# Refining a Minibinder on a Chaperone's Strand-and-Loop Surface

The target is a chaperone protein from Hyphomicrobiales, possibly one domain of a longer protein. Chaperones help other proteins fold. The binder is a 65-residue helical minibinder.

Target sequence: MNVAMSVSLEESVKGGEKRVRLPTGKELNVKIPAGVTEGQQIRLRGQGESAQGHPPGDLLITIGIAPHPYFKVEGADLRIDLPVTLYEAVLGGKVRVSTLGNAVELSVPKNTSSGRTFRLKGKGLPKAGGTGDLFVTVRIMLPDGNDAELEALMEKWRDQHPYNPRSGLG

Starting binder sequence: SNARFMEALREWLERMFGKGIFIAESIRDYLEEAMREYRFSEEEQAQVMRWFDEYKRLAEARRRQ

Structure prediction before any mutation:
Amino acid sequence: MNVAMSVSLEESVKGGEKRVRLPTGKELNVKIPAGVTEGQQIRLRGQGESAQGHPPGDLLITIGIAPHPYFKVEGADLRIDLPVTLYEAVLGGKVRVSTLGNAVELSVPKNTSSGRTFRLKGKGLPKAGGTGDLFVTVRIMLPDGNDAELEALMEKWRDQHPYNPRSGLG
Amino acid sequence: SNARFMEALREWLERMFGKGIFIAESIRDYLEEAMREYRFSEEEQAQVMRWFDEYKRLAEARRRQ
């Protein structure tokens, strides 16, 4: 008997027990190994279908890792966007970054533009011989709403500090 | 926005229902939890559940043949 089940990305990394209900109505607790990967099969001896007069065969569970809204999976590596404030981008600062494990602090350099990517070594998914990495891409966010003081500052800056981020567009 | 996540969910549902016999309750529970946690609009939720129902129906029809 072959059955597919879903696990979250977090569950795939740390493992644990997950209750599943088979199409037959039977409920089981399935032990999910830590580091399970997409398409990996877990065998439960004697938990399959029974034919009349025959003992039940094995149950094969195929793991499907559900998509995550924030972590984009690329092989063993992960990618995430990191929203930062305007002043963190200009002045630099330490910014808390979620990982599948403990959160970490990332030092954002002064004058960091959106699109700059930082590598958090070993914060990705398990792989043969180690762990992949988490790649963190900065996304500068303006504050909600309008701010007259900020607008006035920008008018002054525009007049005195011209620059053209699109000069390379073709 | 939820558009990229919704497309990933659709592709995942297609793969899960294409693999064999499914634990539909487990998949539905994940979808409902994810849509709640990430605050999908009513329209977004309806679309995801339409995909779920469609793929489930197709998988059930294949098994009957």
């Amino acid at each position: 008997m072959n059955v597919a089940m879903s696990v979250s990305l977090e569950e795939s990394v740390k493992g644990g027990e997950k209750r599943v209900r088979l199409p037959t109505g039977k409920e089981l607790n399935v032990k999910i190994p830590a580091g399970v990967t997409e398409g990996q099969q877990i065998r439960l001896r004697g938990q399959g279908e029974s034919a009349q007069g025959h003992p039940p065969g094995d149950l094969l569970i195929t793991i499907g890792i559900a998509p995550h809204p924030y972590f984009k999976v690329e092989g063993a590596d992960l990618r995430i966007d990191l929203p930062v404030t305007l002043y963190e981008a200009v002045l630099g600062g330490k910014v808390r970054v979620s990982t599948l494990g403990n959160a970490v602090e990332l030092s954002v350099p002064k004058n960091t533009s959106s699109g700059r990517t930082f590598r958090l070594k070993g914060k990705g998914l398990p792989k043969a011989g180690g762990t992949g990495d988490l790649f963190v891409t900065v996304r500068i966010m303006l504050p909600d709403g309008n701010d007259a003081e900020l607008e006035a500052l920008m008018e002054k800056w525009r007049d005195q500090h011209p620059y053209n981020p699109r000069s390379g567009l073709g | 926005s939820n558009a990229r996540f919704m497309e990933a969910l659709r592709e995942w549902l297609e793969r899960m229902f294409g693999k064999g016999i499914f634990i539909a309750e487990s998949i539905r529970d994940y979808l409902e939890e994810a849509m709640r946690e990430y605050r999908f609009s009513e329209e977004e939720q309806a679309q995801v559940m339409r995909w779920f129902d469609e793929y489930k129906r197709l998988a059930e029809a294949r098994r009957r043949q």

Structures and outcomes here are all computed: a prediction model's view of the interface, not a laboratory assay, decides how each variant is judged.

The site has two parts. One is a pair of target strands, Asn2 to Ser6 and Lys18 to Leu22. The other is a loop running from Ala66 to Tyr70, rich in proline and aromatic residues. Binder helix 1 lays Phe5, Ala8, Leu9 and Trp12 against the loop, chiefly at target Pro67, while Met16 reaches target Ala4, Met5, Ser6 and Gly64. A short binder strand, residues 21 to 23, runs beside the target strands. Binder helix 2 adds Glu25 near target Arg21, Ser26 at target Ser6, Tyr30 at target Ala66 and Pro67, and Tyr38 at target Pro69 and Tyr70.

Each variant below is built on the reference, meaning the best design so far, and is compared with it. The starting binder is the first reference.

## 1. Phe5 to Tyr with Arg15 to Thr

Two swaps on helix 1 come together. Phe5 lies against target Pro67, His68 and Pro69, whereas Arg15 has no steady contact with the target. Tyrosine adds a hydroxyl to the ring; threonine replaces a long charged chain with a short polar one.

The pair is predicted to be neutral, and the reference stays as it is. Tyr5 covers the same three target residues, and Thr15 is as free of the target as Arg15 was. The likely reason for the small effect is that the aromatic ring, which both residues share, supplies most of the contact.

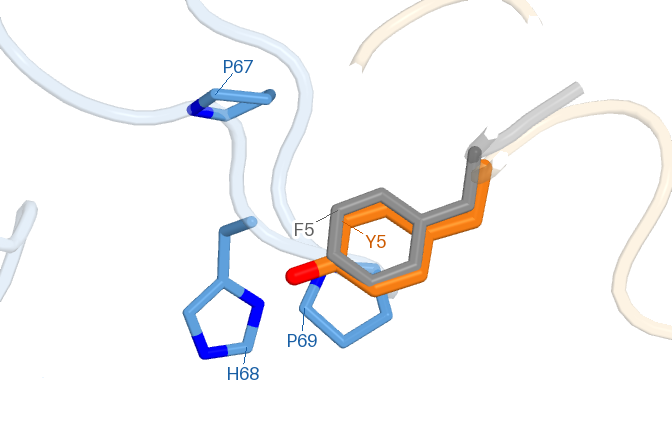
Phe5 to Tyr beside target Pro67, His68 and Pro69, with the old side chain in gray, the new one in orange and the target's residues in blue. Throughout, dashed lines are the polar contacts of just the one model drawn; only those that persist from model to model count as bonds in the text.

## 2. Ser26 to Thr

Ser26, on helix 2, hydrogen-bonds to target Ser6. Threonine keeps the hydroxyl and adds a methyl group.

Predicted affinity rises, and the variant becomes the reference. Thr26 now touches target Met5, Ser6 and Lys18 and hydrogen-bonds to the backbone of Ser6, while binder Ile23 gains contact with target Leu22. The extra methyl probably helps by adding nonpolar surface without giving up the polar group.

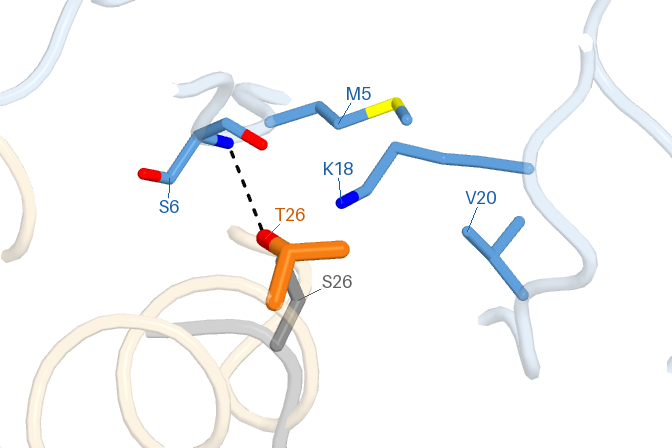
Ser26 to Thr, with target Met5, Ser6, Lys18 and Val20.

## 3. Ile21 to Gly

Ile21 sits on the binder's short strand. Its side chain rests on target Val3 and Pro23, and its backbone hydrogen-bonds with the backbone of target Ala4. Glycine removes the side chain entirely.

This swap outperforms the reference in silico and is carried forward. The side-chain contacts vanish, but the backbone hydrogen bond to Ala4 remains. Lost contacts cannot explain a gain; the most they suggest is that the backbone pairing matters more here than the side chain.

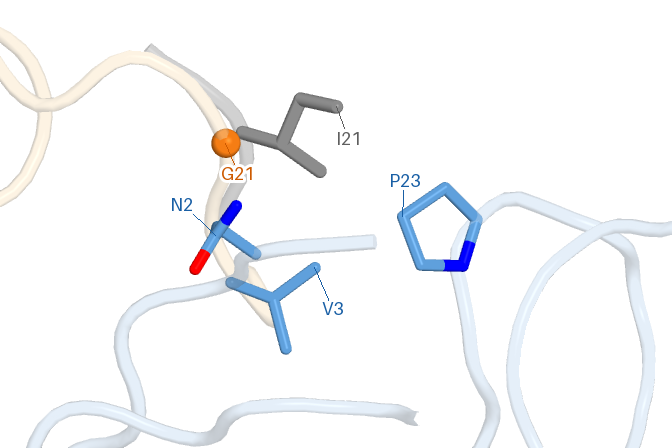
Ile21 to Gly, with target Asn2, Val3 and Pro23.

## 4. Leu9 to Tyr

Leu9, on helix 1, presses against target Pro67. Tyrosine brings a larger, aromatic side chain with a polar tip.

The modelled interface deteriorates sharply, so the reference is kept. Tyr9 still touches Pro67, and binder Trp12 even gains contacts at target Ile65. Elsewhere, however, Met16 loses target Ser6, Ile23 loses target Val20, and Glu25 loses its hydrogen bond to the backbone of target Arg21. A plausible reading is that the bulkier ring disturbs how the rest of the binder settles.

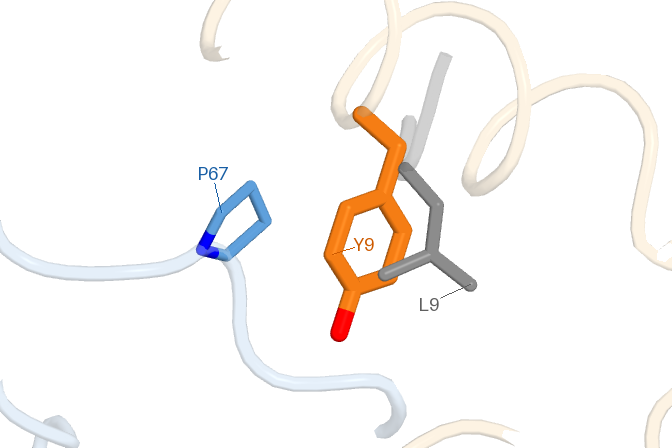
Leu9 to Tyr, with target Pro67.

## 5. Thr26 to Ser

This swap restores the original serine at position 26, now with Gly21 in the background. Thr26 touches target Met5, Ser6 and Lys18 and hydrogen-bonds to the backbone of Ser6.

Predicted affinity is essentially unchanged, and the reference keeps Thr26. Ser26 retains the hydrogen bond to the Ser6 backbone but loses the packing contacts. The hydroxyl, common to both residues, may therefore be the more important feature. The result also tempers the earlier gain from threonine: its advantage is not evident in this background.

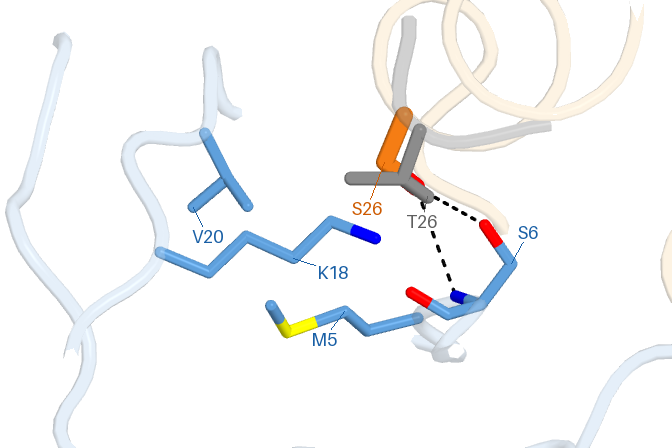
Thr26 to Ser, with target Met5, Ser6, Lys18 and Val20.

## 6. Tyr38 to Thr

Tyr38, on helix 2, lies against target Pro69 and Tyr70 at the far end of the loop. Threonine is much smaller and has no ring.

The swap is predicted to be strongly deleterious, and the reference stands. The model cannot place Thr38 reliably, so no new contacts can be read from it. Loss of the broad aromatic surface is the likely cause.

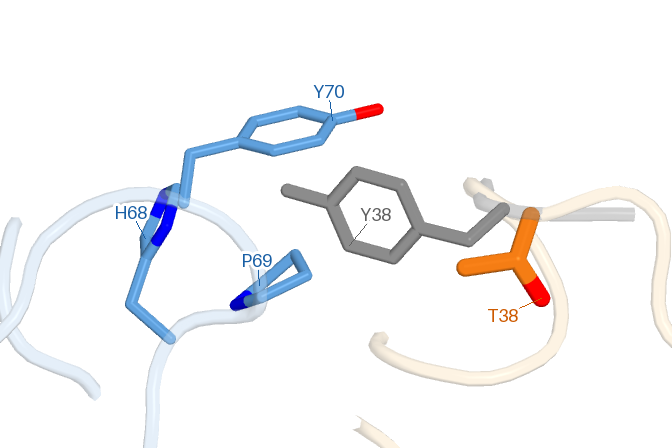
Tyr38 to Thr, laid onto the earlier design's pose, with target His68, Pro69 and Tyr70.

## 7. Ile23 to Leu with Leu58 to Glu

Ile23, on the binder strand, touches target Val3, Met5 and Val20, and its backbone hydrogen-bonds with that of target Ala4. Leu58, on helix 3, has no steady target contact. The first swap moves a branch along a nonpolar chain; the second introduces a negative charge.

Together they are expected to reduce affinity, and the reference is retained. Leu23 keeps every contact and adds target Leu22, while Glu58 stays clear of the target. Glu25 loses its hydrogen bond to the backbone of target Arg21, which may contribute, but the two swaps cannot be separated.

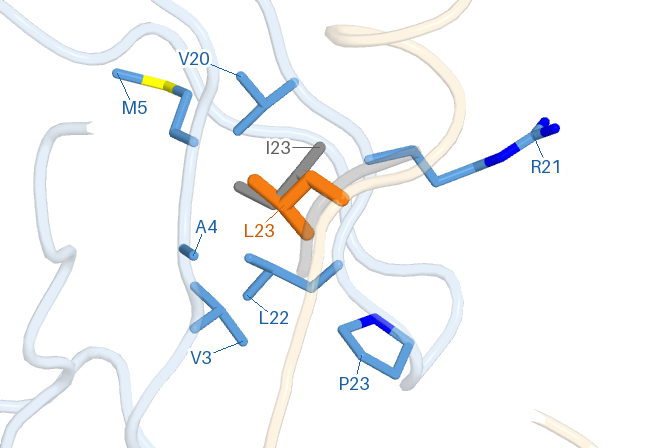
Ile23 to Leu, with target Val3, Ala4, Met5, Val20, Arg21, Leu22 and Pro23.

## 8. Leu9 to Met

Position 9 returns, with Leu9 again against target Pro67. Methionine is also nonpolar, but longer, unbranched and more flexible.

The variant underperforms in silico by a wide margin, leaving the reference in place. Met9 makes only marginal contact with Pro67, and Glu25 again loses the backbone of target Arg21. Since methionine is nonpolar too, greasiness alone seems insufficient here; leucine's compact shape probably matters.

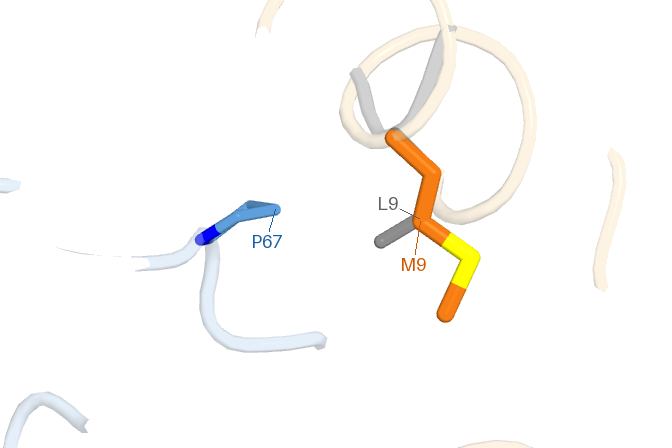
Leu9 to Met, with target Pro67.

## 9. Tyr30 to Phe

Tyr30, on helix 2, touches target Ser8 and Ala66 and hydrogen-bonds to the backbone of target Pro67. Phenylalanine keeps the ring and drops only the hydroxyl.

Predicted affinity falls steeply, and Tyr30 stays in the reference. Phe30 still touches Ser8 and Ala66, but the hydrogen bond to the Pro67 backbone is gone. With the packing contacts intact, that missing bond is the likeliest explanation.

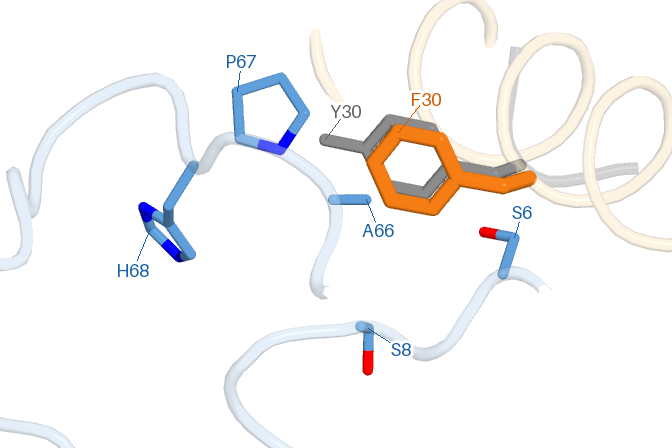
Tyr30 to Phe, with target Ser6, Ser8, Ala66, Pro67 and His68.

## 10. Phe5 to Arg

Phe5 covers target Pro67, His68 and Pro69. Arginine replaces its flat, nonpolar ring with a long, positively charged chain.

The modelled interface deteriorates plainly, so the reference is unchanged. Arg5 only grazes target Pro69 and Tyr70. Binder Leu9 loses Pro67, Thr26 loses Lys18, and Tyr38 loses Tyr70. A charged chain is probably a poor substitute for an aromatic ring against this proline-rich surface.

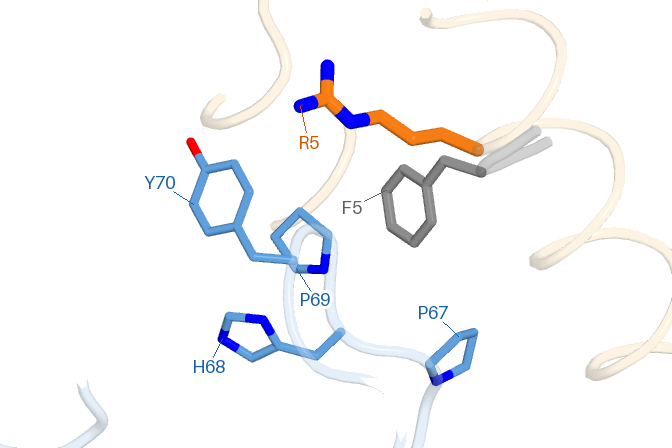
Phe5 to Arg, with target Pro67, His68, Pro69 and Tyr70.

## 11. Tyr38 to Leu

Tyr38 meets target Pro69 and Tyr70. Leucine is nonpolar and fairly large, but has neither ring nor hydroxyl.

This swap is expected to reduce affinity greatly, and the reference remains. Leu38 still touches both Pro69 and Tyr70, so nonpolar contact alone does not preserve the prediction. Losing the aromatic ring is a reasonable suspect, although Glu25 also loses the backbone of target Arg21 and Thr26 loses target Met5.

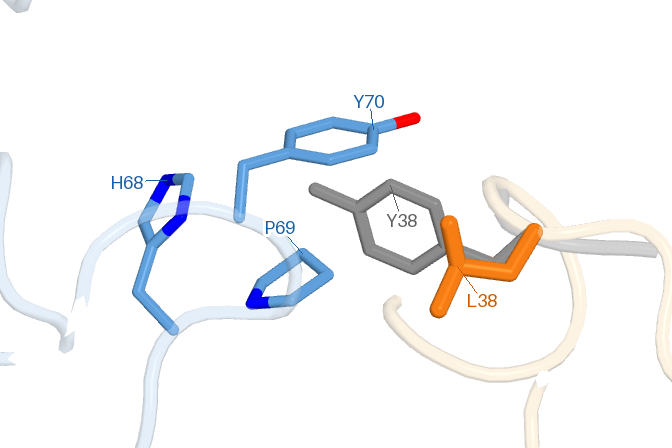
Tyr38 to Leu, with target His68, Pro69 and Tyr70.

## 12. Ile23 to Leu with Glu42 to Pro

The Ile23 to Leu swap appears again with a different partner. Ile23 touches target Val3, Met5 and Val20 and pairs through its backbone with Ala4. Glu42, on helix 3, has no steady target contact; proline there restricts the backbone.

Predicted affinity drops, and the reference holds. As before, Leu23 keeps its contacts and gains target Leu22. Glu25 now touches the target's Arg21 but loses the hydrogen bond to its backbone. Proline can disrupt a helix, so it may share the blame. Leucine at 23 has now accompanied two declines, without being isolated in either.

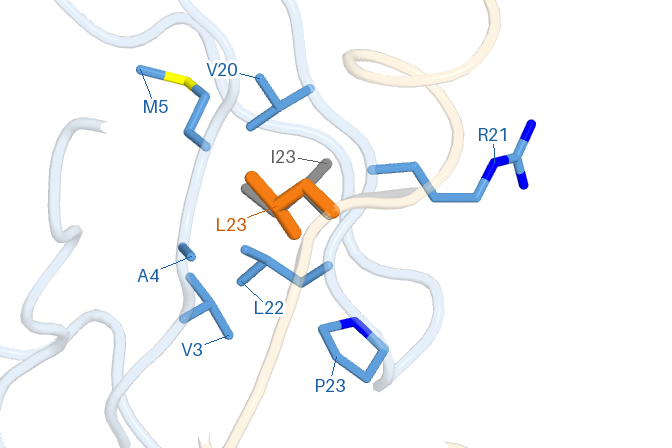
Ile23 to Leu, with target Val3, Ala4, Met5, Val20, Arg21, Leu22 and Pro23.

## 13. Phe5 to Tyr with Met16 to Gln

Phe5 rests on target Pro67, His68 and Pro69. Met16, near the end of helix 1, touches target Ala4, Met5, Ser6 and Gly64. Glutamine is close to methionine in length but polar.

The pair is predicted to be highly deleterious, and neither swap is kept. Tyr5 retains its contacts and adds a hydrogen bond to the Pro67 backbone. Gln16 trades its packing for a hydrogen bond to Ser6, while Ile23 loses its backbone bond to Ala4. Because Phe5 to Tyr was neutral in its earlier pairing, suspicion falls on the polar group at 16, though this variant does not prove it.

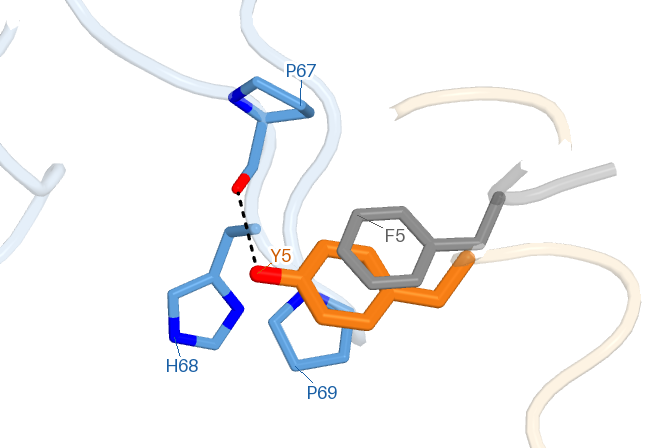
Phe5 to Tyr, with target Pro67, His68 and Pro69.

## 14. Ala8 to Leu with Lys19 to Phe

Ala8, on helix 1, sits against target Pro67, and Lys19, in the following loop, touches target Ala4. Both swaps bring in larger nonpolar side chains.

In silico, the double variant falls far short of the reference, which is kept. Neither Leu8 nor Phe19 can be placed with confidence, so there are no new contacts to interpret. Added bulk may be poorly tolerated at one or both positions, but the variant cannot say which.

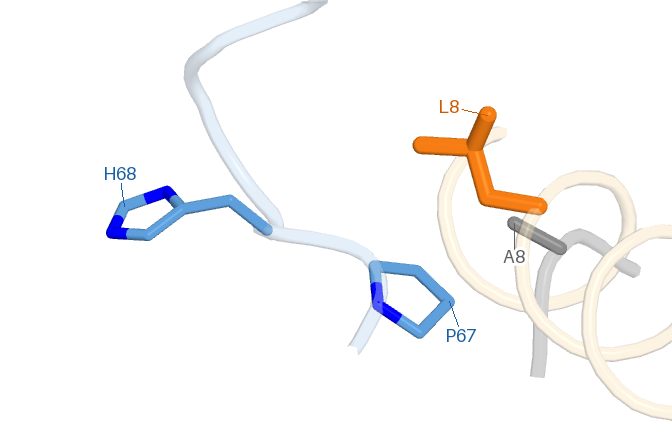
Ala8 to Leu, with target Pro67 and His68.

## 15. Leu9 to Phe

Leu9 again contacts target Pro67. Phenylalanine gives a ring like tyrosine's, without the hydroxyl.

The modelled interface worsens severely, and Leu9 is retained. Phe9 touches Pro67, yet Ile23 loses target Val20, Thr26 loses target Met5, and Glu25 loses the backbone of target Arg21. Tyrosine's hydroxyl is therefore not needed to cause harm at this position; the ring's size and shape are likelier causes.

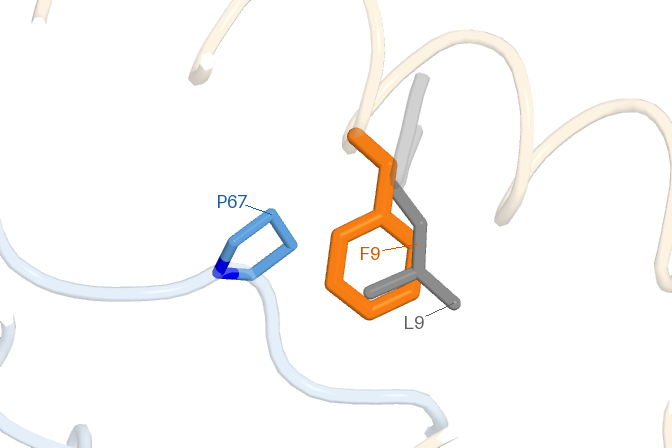
Leu9 to Phe, with target Pro67.

## 16. Gly20 to Pro with Met35 to Ala

Gly20 lies in the loop before the binder strand, and Met35 is on helix 2. Neither has a steady target contact. Proline stiffens the backbone, while alanine shortens a side chain.

The combination is predicted to be beneficial and becomes the reference. Pro20 and Ala35 still make no steady target contact, so the interface does not explain the gain. A stiffer loop is one possible contribution, but the credit cannot be divided between the swaps.

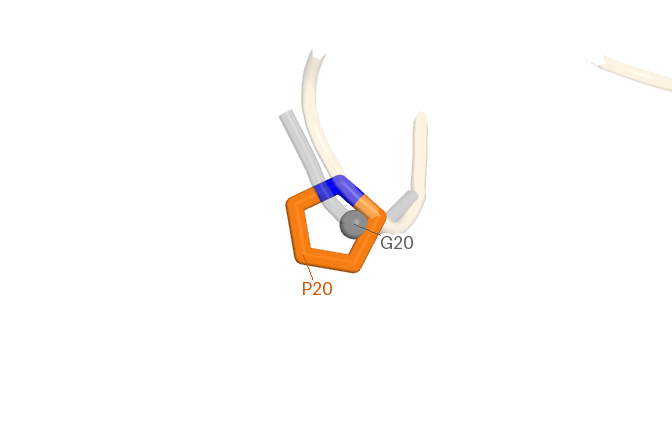
Gly20 to Pro in the binder loop, with no target residue close enough to be drawn.

## 17. Gly21 to Lys with Tyr30 to Arg

Gly21 pairs through its backbone with target Ala4. Tyr30 touches target Ser8 and Ala66 and hydrogen-bonds to the backbone of Pro67. Both swaps introduce long, positively charged side chains.

Predicted affinity collapses, and the reference is unaltered. The model gives no reliable position for Lys21 or Arg30. Loss of the tyrosine is a likely contributor, given the harm predicted when only its hydroxyl was removed, but lysine's share remains unknown.

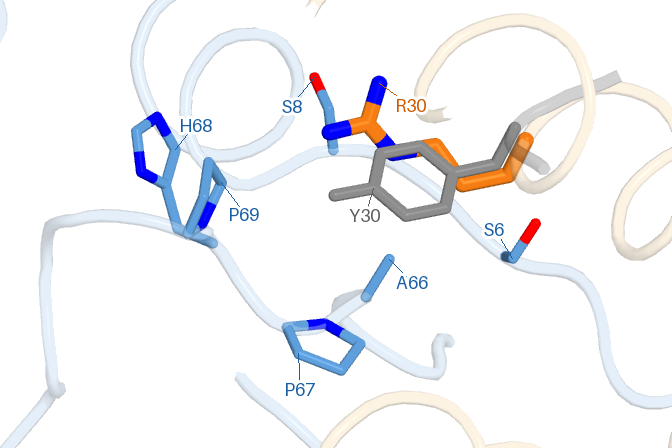
Tyr30 to Arg, with target Ser6, Ser8, Ala66, Pro67, His68 and Pro69.

## 18. Arg4 to His with Phe5 to Val

Arg4, near the start of helix 1, makes only slight contact with target Asp81. Its neighbor Phe5 covers target Pro67, His68 and Pro69. Histidine is shorter than arginine, and valine is a small nonpolar residue without a ring.

The pair is expected to weaken affinity considerably, so the reference carries on. His4 grazes Pro69, and Val5 reaches only Pro69. Glu25 gains a salt bridge with target Arg21, which does not rescue the prediction. The reduced surface at position 5 is a likely factor, with histidine's part unresolved.

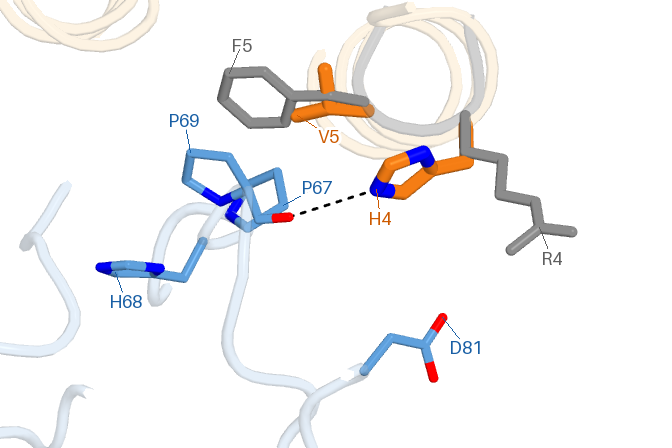
Arg4 to His and Phe5 to Val, with target Pro67, His68, Pro69 and Asp81.

## 19. Gly21 to Leu

Gly21 offers only its backbone, hydrogen-bonded to that of target Ala4. Leucine puts a nonpolar side chain back at this strand position.

The swap makes no real difference to predicted affinity, and Gly21 remains. Leu21 touches target Met1, Val3 and Pro23 and keeps the backbone bond, while Trp12 loses target Ser6. That loss may offset the new contacts. Either way, extra side-chain contact here brings no predicted advantage.

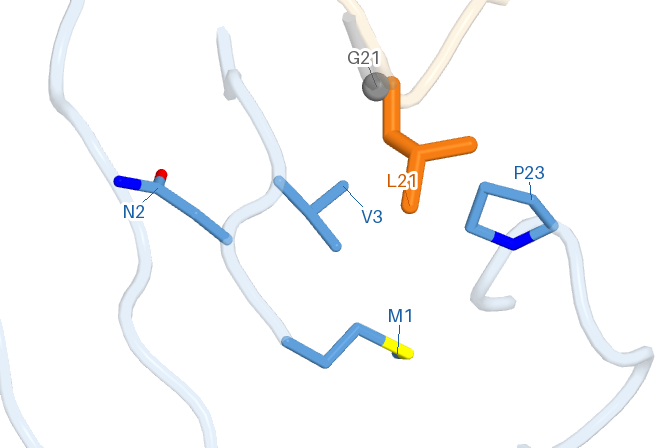
Gly21 to Leu, with target Met1, Asn2, Val3 and Pro23.

## The final design

The best design carries four swaps from the start: Gly20 to Pro, Ile21 to Gly, Ser26 to Thr and Met35 to Ala. Its modelled interface is confident, and its predicted improvement over the starting binder is large.

Final binder sequence: SNARFMEALREWLERMFGKPGFIAETIRDYLEEAAREYRFSEEEQAQVMRWFDEYKRLAEARRRQ

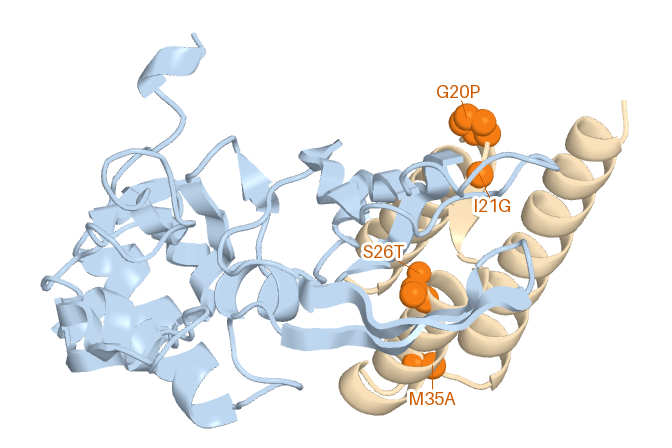
The whole final complex, with the target in pale blue, the binder in pale orange, and the side chains that differ from the start as orange spheres.

## What this target wants from a binder

The predictions favor a binder that covers the proline-rich loop with well-fitted nonpolar and aromatic side chains while pairing its backbone with the target strand at Ala4.

At position 5, an aromatic ring suits target Pro67, His68 and Pro69. Phenylalanine and tyrosine look interchangeable in one pairing, arginine does worse, and valine fares badly alongside a second swap. Position 9 favors leucine specifically: methionine, phenylalanine and tyrosine are all predicted to be much worse. Position 38 favors tyrosine, since neither threonine nor leucine replaces it. Position 30 needs a ring and a hydroxyl together, the latter to reach the backbone of Pro67.

Beside the target strands, position 26 favors a small side chain with a hydroxyl, with threonine at least as good as serine. Position 21 tolerates glycine or leucine, so its backbone pairing appears to count for more than its side chain. Isoleucine at 23 and methionine at 16 are best kept, though the evidence against their replacements comes only from paired swaps. The same doubt applies to avoiding bulk at positions 8 and 19.

Two broader cautions follow. Keeping a contact does not guarantee keeping the predicted affinity, as leucine at 38 and phenylalanine at 9 show. And residues away from the target can still matter, as the joint change at 20 and 35 suggests, even when the interface offers no explanation.